The target was a bacterial ParB/Srx family N-terminal domain-containing protein, with this sequence: KTFMILPWAGCSLNPKDIHFMQSSIKNQTGAHTVLDNAKALSNGSLKPSDLPAIKVWKDPSGKIWTLDHRRLAAFKIAGLNEVPVQWATPKEIAGQMWKMTTKTNGESIILKLGDGIKQIIGG

The starting design was a 76-residue minibinder: EEELRELTEEEREELRELYREGEKVVEKREEKGISARQLRYFLIFIRMLIDEYGYVKPGDFKDILNNLRKFLKKFQ

This is the structural model for those sequences.
């Protein structure tokens, strides 16, 4: 409620507190893979602030979910303690509810590497 | 400046009605041994709209409701 209408300068959260809506994501969907971005974040050649803030929302129990699974996965792999976030609007959340396929209550996500190879991120 | 408005009681009641419809779909699916996990998260979101996210941009509620109705139809 208050998160949706309050201006937040410098809003950030610990990726450990953010949960995946989807059960799986692909490592490669374009020019950059999740693992490549995670490595770049780990070694400092890519900063979290160089990426668009991940959109998040809080459910009635206080659990925080993300709409941006690939970036969250990269942040978790990189071991970051603080990343910029943006609170999603109700319209954005409603449009993304089809993604709520988690089987682990948002604790983990399967990263599909291709050729049937998978890696579990989070947990 | 005032792009957000509070949901009307009529709009909240539409969401409550959708929530009740969703509960019935969950019950039917679980009675048949079919998973309703995704639907239960959907219900959590509807409750959030009713109880916590009571402000929307003008015109957004119609889109929100349409998206939620389309989603629920996939399970009916």
């Amino acid at each position: 409620k208050t998160f949706m209408i309050l201006p937040w300068a410098g809003c950030s959260l610990n990726p450990k507190d953010i949960h995946f809506m989807q059960s799986s994501i692909k490592n490669q969907t374009g020019a950059h893979t999740v693992l490549d971005n995670a490595k770049a974040l780990s070694n400092g050649s890519l900063k979290p602030s160089d990426l668009p803030a991940i959109k998040v929302w809080k459910d009635p129990s206080g659990k925080i979910w993300t709409l941006d699974h690939r970036r969250l996965a990269a942040f978790k792999i990189a071991g970051l303690n603080e990343v910029p976030v943006q609170w999603a609007t109700p319209k954005e959340i409603a449009g993304q509810m089809w993604k709520m396929t988690t089987k682990t209550n948002g604790e983990s996500i399967i990263l599909k590497l291709g050729d049937g190879i998978k890696q579990i991120i989070g947990g | 400046e005032e792009e957000l408005r509070e949901l009307t009681e009529e709009e909240r009641e539409e969401l409550r009605e959708l929530y009740r419809e969703g509960e019935k779909v969950v019950e039917k699916r679980e009675e048949k041994g079919i998973s309703a996990r995704q639907l239960r998260y959907f219900l959590i979101f509807i409750r959030m709209l009713i109880d916590e996210y009571g402000y929307v941009k003008p015109g957004d509620f119609k889109d929100i409701l349409n998206n939620l109705r389309k989603f629920l139809k996939k399970f009916q």

The site spanned the target's helical stretch from P90 to K99, the loop after it (M100 to N105), and a patch formed by strand residues W57, K58, D59 and W65 with loop residue P60. The binder faced it with helices 2 and 3. All structures and binding effects described here were computed, and none was measured. Each step was compared with the parent, the best design up to that point.

## Step 1: L4T and D60N

With L4T and D60N, the design was predicted to bind far worse. Binder L4, in the N-terminal loop, had made no steady target contact, whereas D60 on helix 3 had formed a salt bridge with target K91. The variant could not be placed reliably on the target. The lost charge was the likelier cause, though this pair could not establish that.

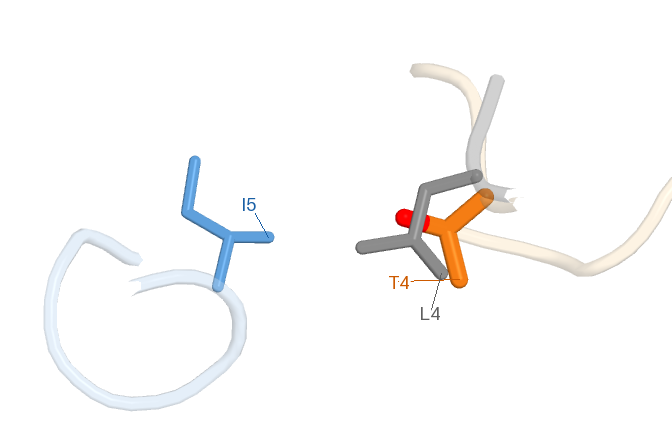
L4T near target I5, with the variant overlaid on the parent's pose; close-ups show the old side chain in gray, the new one in orange and target residues in blue. Only one of the repeated predictions is pictured each time, with dashes for its possible hydrogen bonds; the text follows the consensus of the predictions, so the two can differ.

## Step 2: E3K

E3K was predicted to bind about as well as the parent and was not kept. Neither side chain at this binder loop position touched the target steadily, which probably explained why reversing the charge mattered so little.

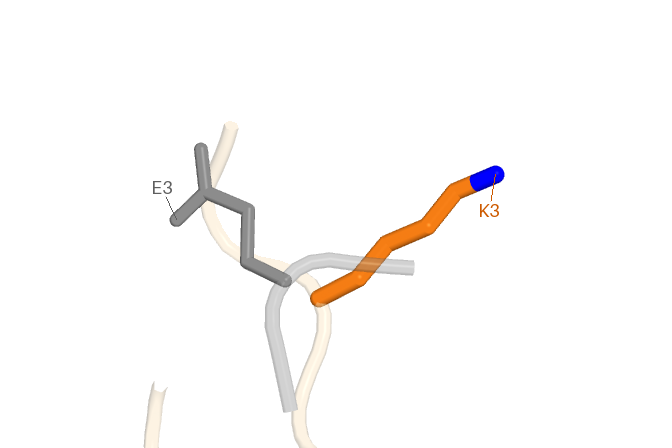
E3K, with no target residue close enough to draw.

## Step 3: D60N

D60N alone was predicted to bind far worse, and again no dependable pose emerged. Asparagine is about the size of aspartate but is neutral, so it cannot form a salt bridge with target K91. This edit was enough to account for step 1.

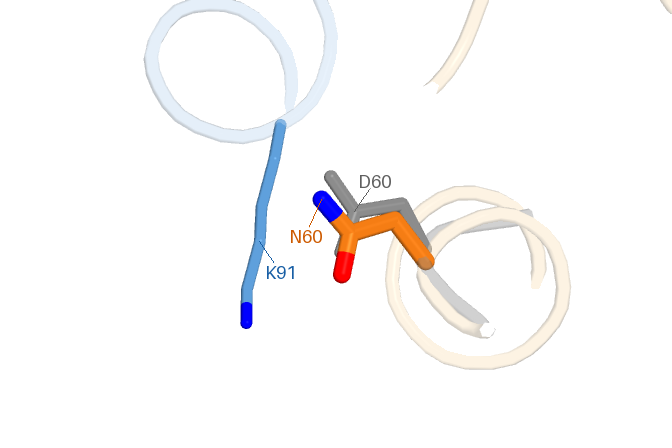
D60N beside target K91.

## Step 4: Q38W

The Q38W variant was predicted to bind far worse. On binder helix 2, Q38 had hydrogen-bonded to the backbone of target W98 and rested against target M100. Tryptophan left the binding mode uncertain, perhaps because its rigid rings could not fit where the slender amide had reached the backbone.

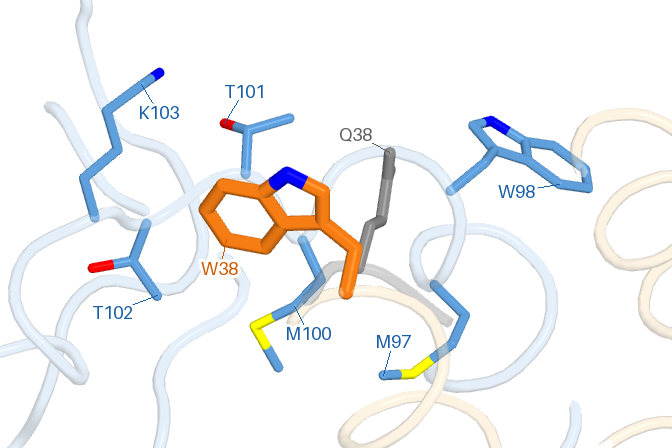
Q38W with target M97, W98 and M100 to K103.

## Step 5: Y53M and N67D

Together, Y53M and N67D were predicted to bind better, and both entered the parent. In the binder loop after helix 2, tyrosine had lain against target P90; the flexible, nonpolar methionine reached target I93 as well. Position 67 on helix 3 only grazed target A94 and G95, before and after. The contacts pointed to methionine, but neither edit was tested alone.

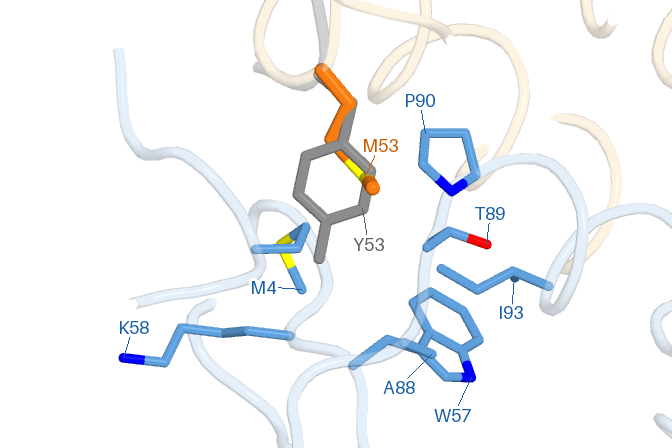
Y53M with target residues including W57, P90 and I93.

## Step 6: E2I, Q38M and F45Y

Combining E2I, Q38M and F45Y gave a design predicted to bind far worse. Binder M38 touched target M100 and T101 but lost glutamine's hydrogen bonds to the backbone of target W98 and M100. On helix 2, Y45 kept phenylalanine's contacts with target I93, A94 and M97 and added a hydrogen bond to the target P90 backbone. Binder I2 and L4 newly met target L6. These gains may not have made up for the missing amide at 38.

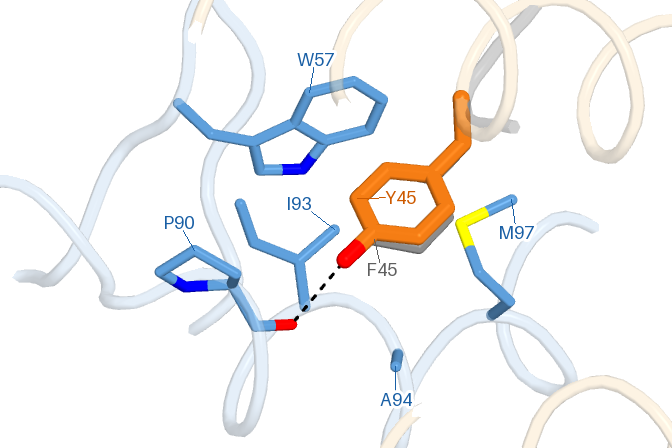
F45Y among target W57, P90, I93, A94 and M97.

## Step 7: E1D, Y41H and F45I

The design carrying E1D, Y41H and F45I was predicted to bind far worse. Binder Y41, on helix 2, had covered target W65, M100 and T102 and hydrogen-bonded to target N105; the shorter histidine retained only M100. Binder I45 still met target I93 and M97 but traded A94 for W57, while position 1 made no steady contact. Neighbouring binder residues gained contacts, yet shrinking both aromatics probably cost more.

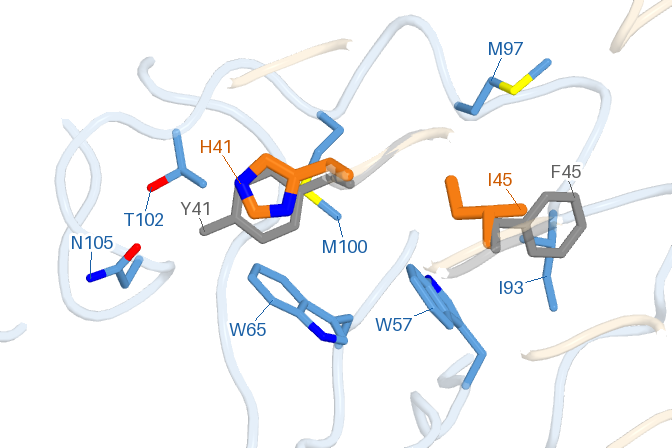
Y41H and F45I with target W57, W65, I93, M97, M100, T102 and N105.

## Step 8: Q38A

Q38A was predicted to bind worse. Alanine lost the hydrogen bonds to the target backbone and only brushed target M100, and binder Y41 slipped off target T102. Since alanine adds no bulk, this suggested that glutamine contributed something of its own.

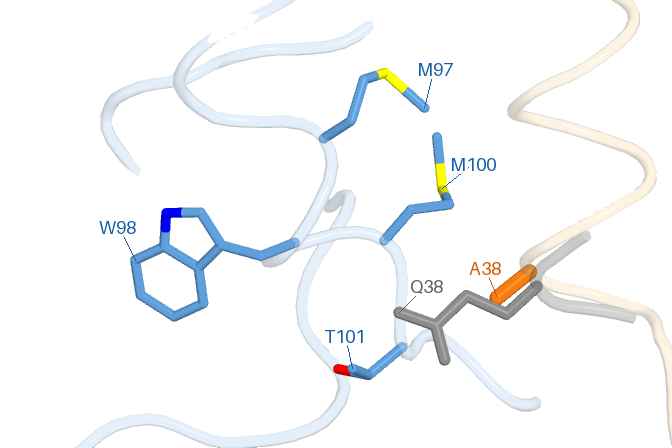
Q38A near target M97, W98, M100 and T101.

## Step 9: E14K

Predicted binding was essentially unchanged by E14K, and the parent stayed. This position on binder helix 1 had no lasting target contact with either charge.

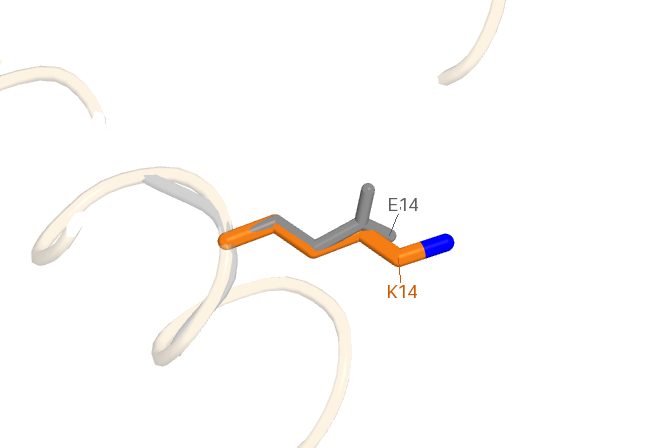
E14K, with no target residue within drawing range.

## Step 10: F42Y, R47F and D67I

With F42Y, R47F and D67I, the design was predicted to bind better and became the parent. Binder I67 settled against target A94 and G95, which aspartate had only skimmed; such small residues leave a surface suited to a nonpolar side chain. On helix 2, F47 leaned on target P60, which arginine had hardly reached. Binder position 42 remained marginal to target M97, and binder I64 lost target A94. Either new hydrophobic contact could have helped.

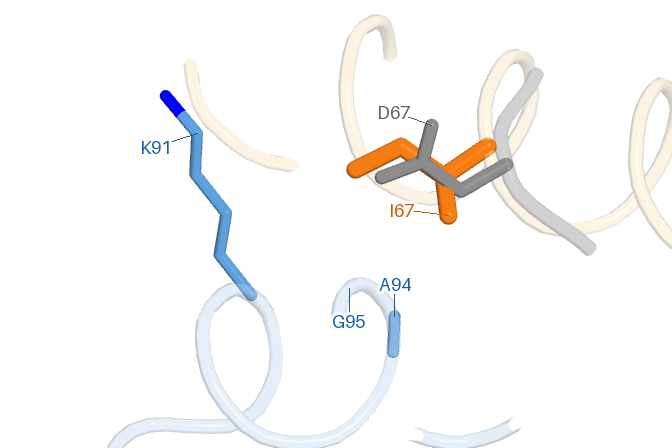
D67I facing target K91, A94 and G95.

## Step 11: Y55H, D60E and D63L

Y55H, D60E and D63L together were predicted to bind far worse. Both binder aspartates had formed salt bridges with target K91. E60 still touched that lysine but made no bridge despite its charge, and L63 hardly met it. Binder loop residue 55 gave up target K1 for a faint contact with target P90, and binder I67 lost target G95. The broken salt bridges were the most plausible cause.

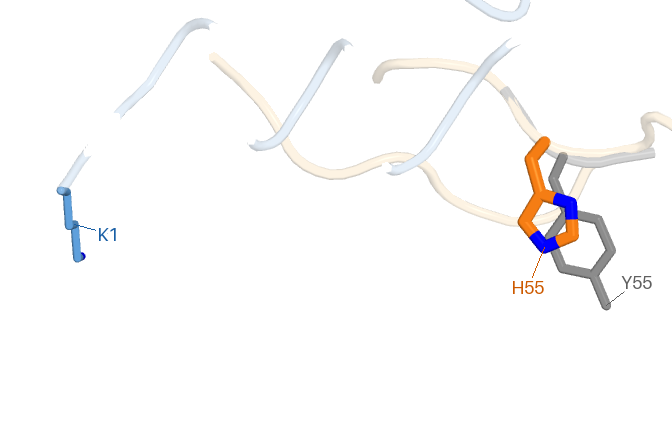
Y55H near target K1.

## Step 12: I44F and M53F

The pair I44F and M53F was predicted to bind far worse. On binder helix 2, F44 kept isoleucine's contact with target P60 and added target D59. Binder F53 lost methionine's hold on target P90 and I93, only glancing off K58 and I93. A rigid ring may have fitted that spot poorly, although crowding at 44 could not be excluded.

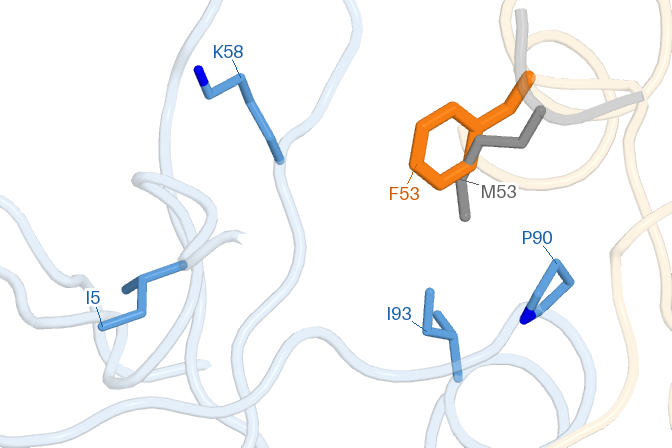
M53F with target I5, K58, P90 and I93.

## Step 13: Y42W and I67V

After Y42W and I67V, the design was predicted to bind worse. Binder W42 stayed as peripheral to target M97 as tyrosine had been. Valine, one carbon smaller than isoleucine, scarcely reached target A94 and G95. That looser fit may have outweighed gains elsewhere, including binder F45 on target P90 and binder I64 on target A94.

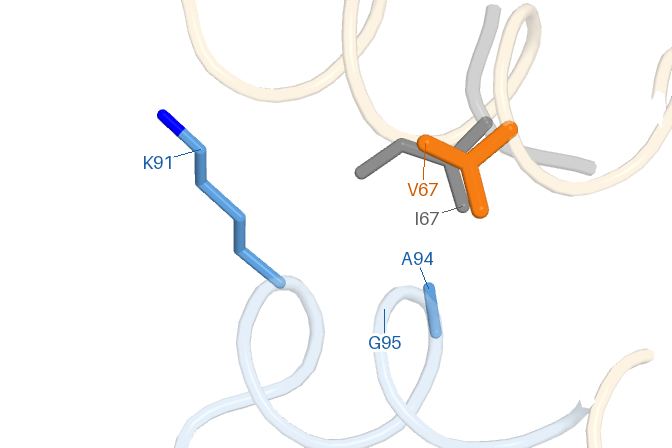
I67V opposite target K91, A94 and G95.

## Step 14: M48Q

M48Q was predicted to bind better and was carried forward. On binder helix 2, methionine had sat against target W57 and P60. Glutamine kept P60, added target D59 and hydrogen-bonded to the backbone of target K58. Satisfying that backbone group apparently counted for more than the lost W57 contact and the parting of binder L49 from target P90.

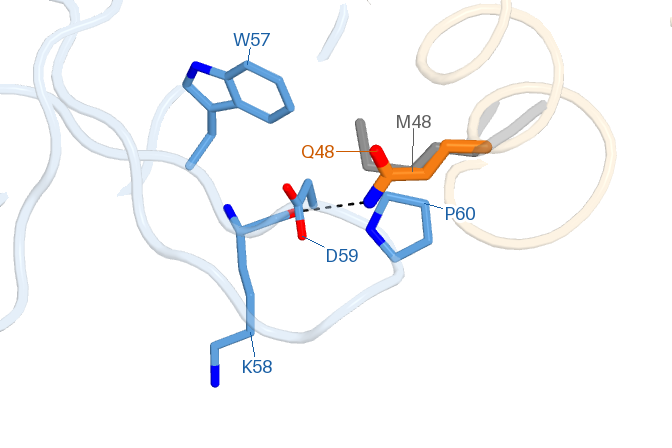
M48Q alongside target W57, K58, D59 and P60.

## Step 15: R37L and Q38A

R37L with Q38A was predicted to bind about the same, so neither was kept. The pose shifted. On helix 2, binder position 37 exchanged a hydrogen bond to the target T102 backbone for contact with target M100. Binder A38 lay against target W98 and M100, and its own backbone hydrogen-bonded to that of M100. Binder Y41 left target T102 and N105 for W57 and M97. This rearrangement may have offset the penalty alanine carried in step 8.

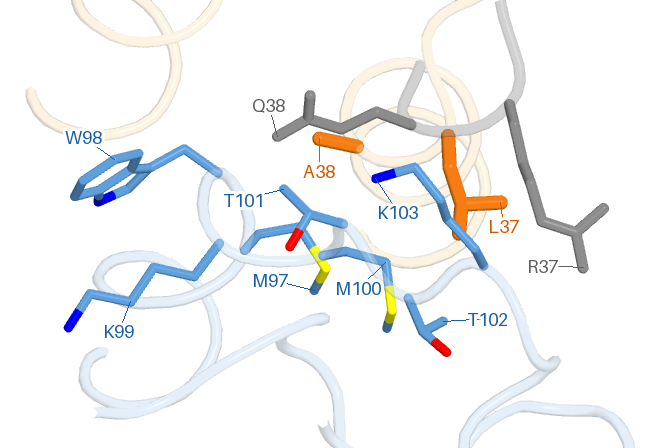
Q38A and R37L along target M97 to K103.

## Step 16: D60S

D60S was predicted to bind far worse, with no trustworthy placement on the target. Like asparagine, serine is polar but uncharged, reinforcing the inference that binder position 60 needed its salt bridge to target K91.

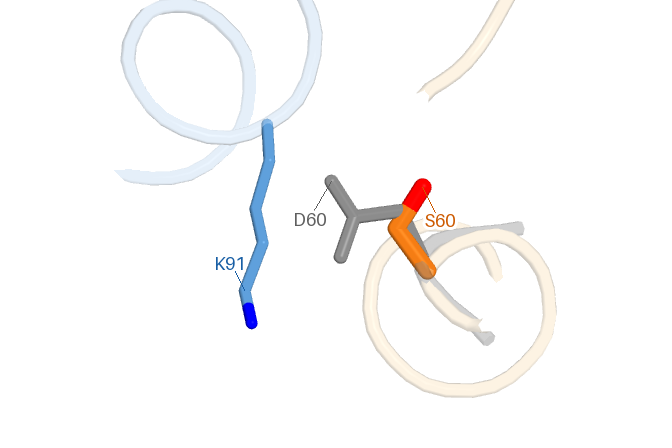
D60S by target K91, with the variant superimposed on the parent's pose.

## Step 17: Q38E

With Q38E, the design was predicted to bind far worse. Glutamate lost the hydrogen bond to the target W98 backbone and made only slight contact with target M100 and T101, though binder L49 regained target P90. Glutamate resembles glutamine in shape but cannot donate a hydrogen bond to a backbone carbonyl, a likely reason for the drop.

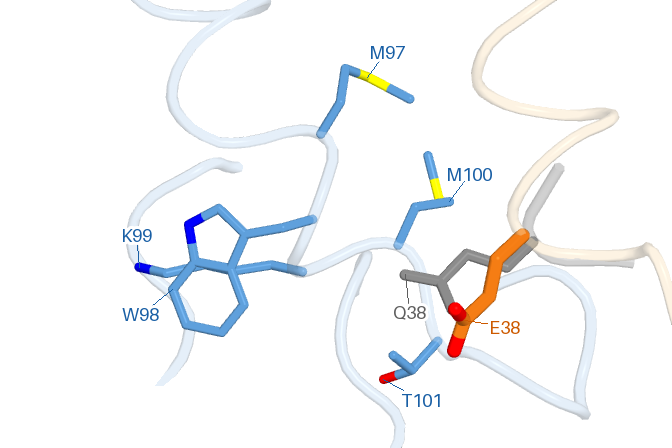
Q38E next to target M97 to T101.

## Step 18: E3R

E3R was predicted to bind much like the parent and was set aside. Arginine reached target F3, where glutamate had made no steady contact, and binder L4 met target L6. These contacts from the binder's N-terminal loop brought no evident benefit.

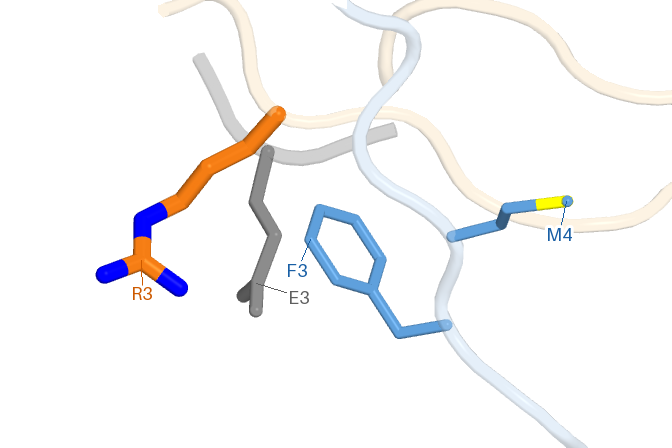
E3R near target F3 and M4.

## Step 19: R37N and I67N

The variant with R37N and I67N was predicted to bind worse. The shorter N37 lost arginine's hydrogen bond to the target T102 backbone. Binder N67 still lay against target A94 and G95, but placed a polar amide on a largely nonpolar surface. Either could have been responsible, despite binder Q38 gaining a bond to the target M100 backbone and binder I64 regaining target A94.

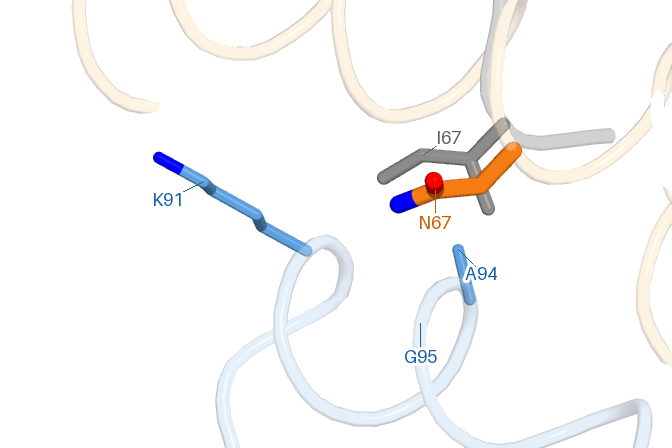
I67N against target K91, A94 and G95.

## The final design

The best design overall came from step 14 and carried F42Y, R47F, M48Q, Y53M and N67I relative to the start. It was predicted to bind far better than the starting design, with a confidently modelled interface.

Its sequence was: EEELRELTEEEREELRELYREGEKVVEKREEKGISARQLRYYLIFIFQLIDEMGYVKPGDFKDILNILRKFLKKFQ

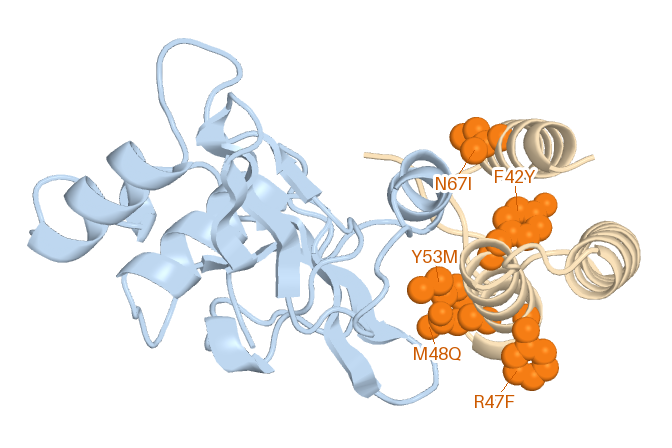
The final complex, with the target in pale blue, the binder in pale orange and side chains that differ from the start as orange spheres.

## What this target wants from a binder

The predictions favored acidic side chains around target K91. Aspartate at binder position 60 had the direct support, while its partner D63 was changed only alongside other edits. They also favored glutamines that reached the target backbone, with binder Q38 bonding to target W98 and binder Q48 to target K58. Binder R37 made a similar bond to target T102 but was dispensable in a shifted pose.

Along the target helix, the favored surface was nonpolar: binder F45 on target I93, A94 and M97, flexible M53 on target P90 and I93, and I67 on target A94 and G95. Binder Y41 spanned target W65, M100 and T102 and bonded to N105, and binder I44 covered target P60. All these preferences rested on combined edits. Binder I64, L68 and F71 completed the helix contact but were never varied.

The clearest things to avoid were neutral residues at binder position 60 and bulky or acidic replacements for Q38; alanine there was tolerated only together with R37L. Less certainly, the predictions disfavored smaller side chains at binder positions 41, 45 and 67, a polar one at 67, and phenylalanine at 44 or 53. Reversing the charge at binder position 3 or 14 made little predicted difference.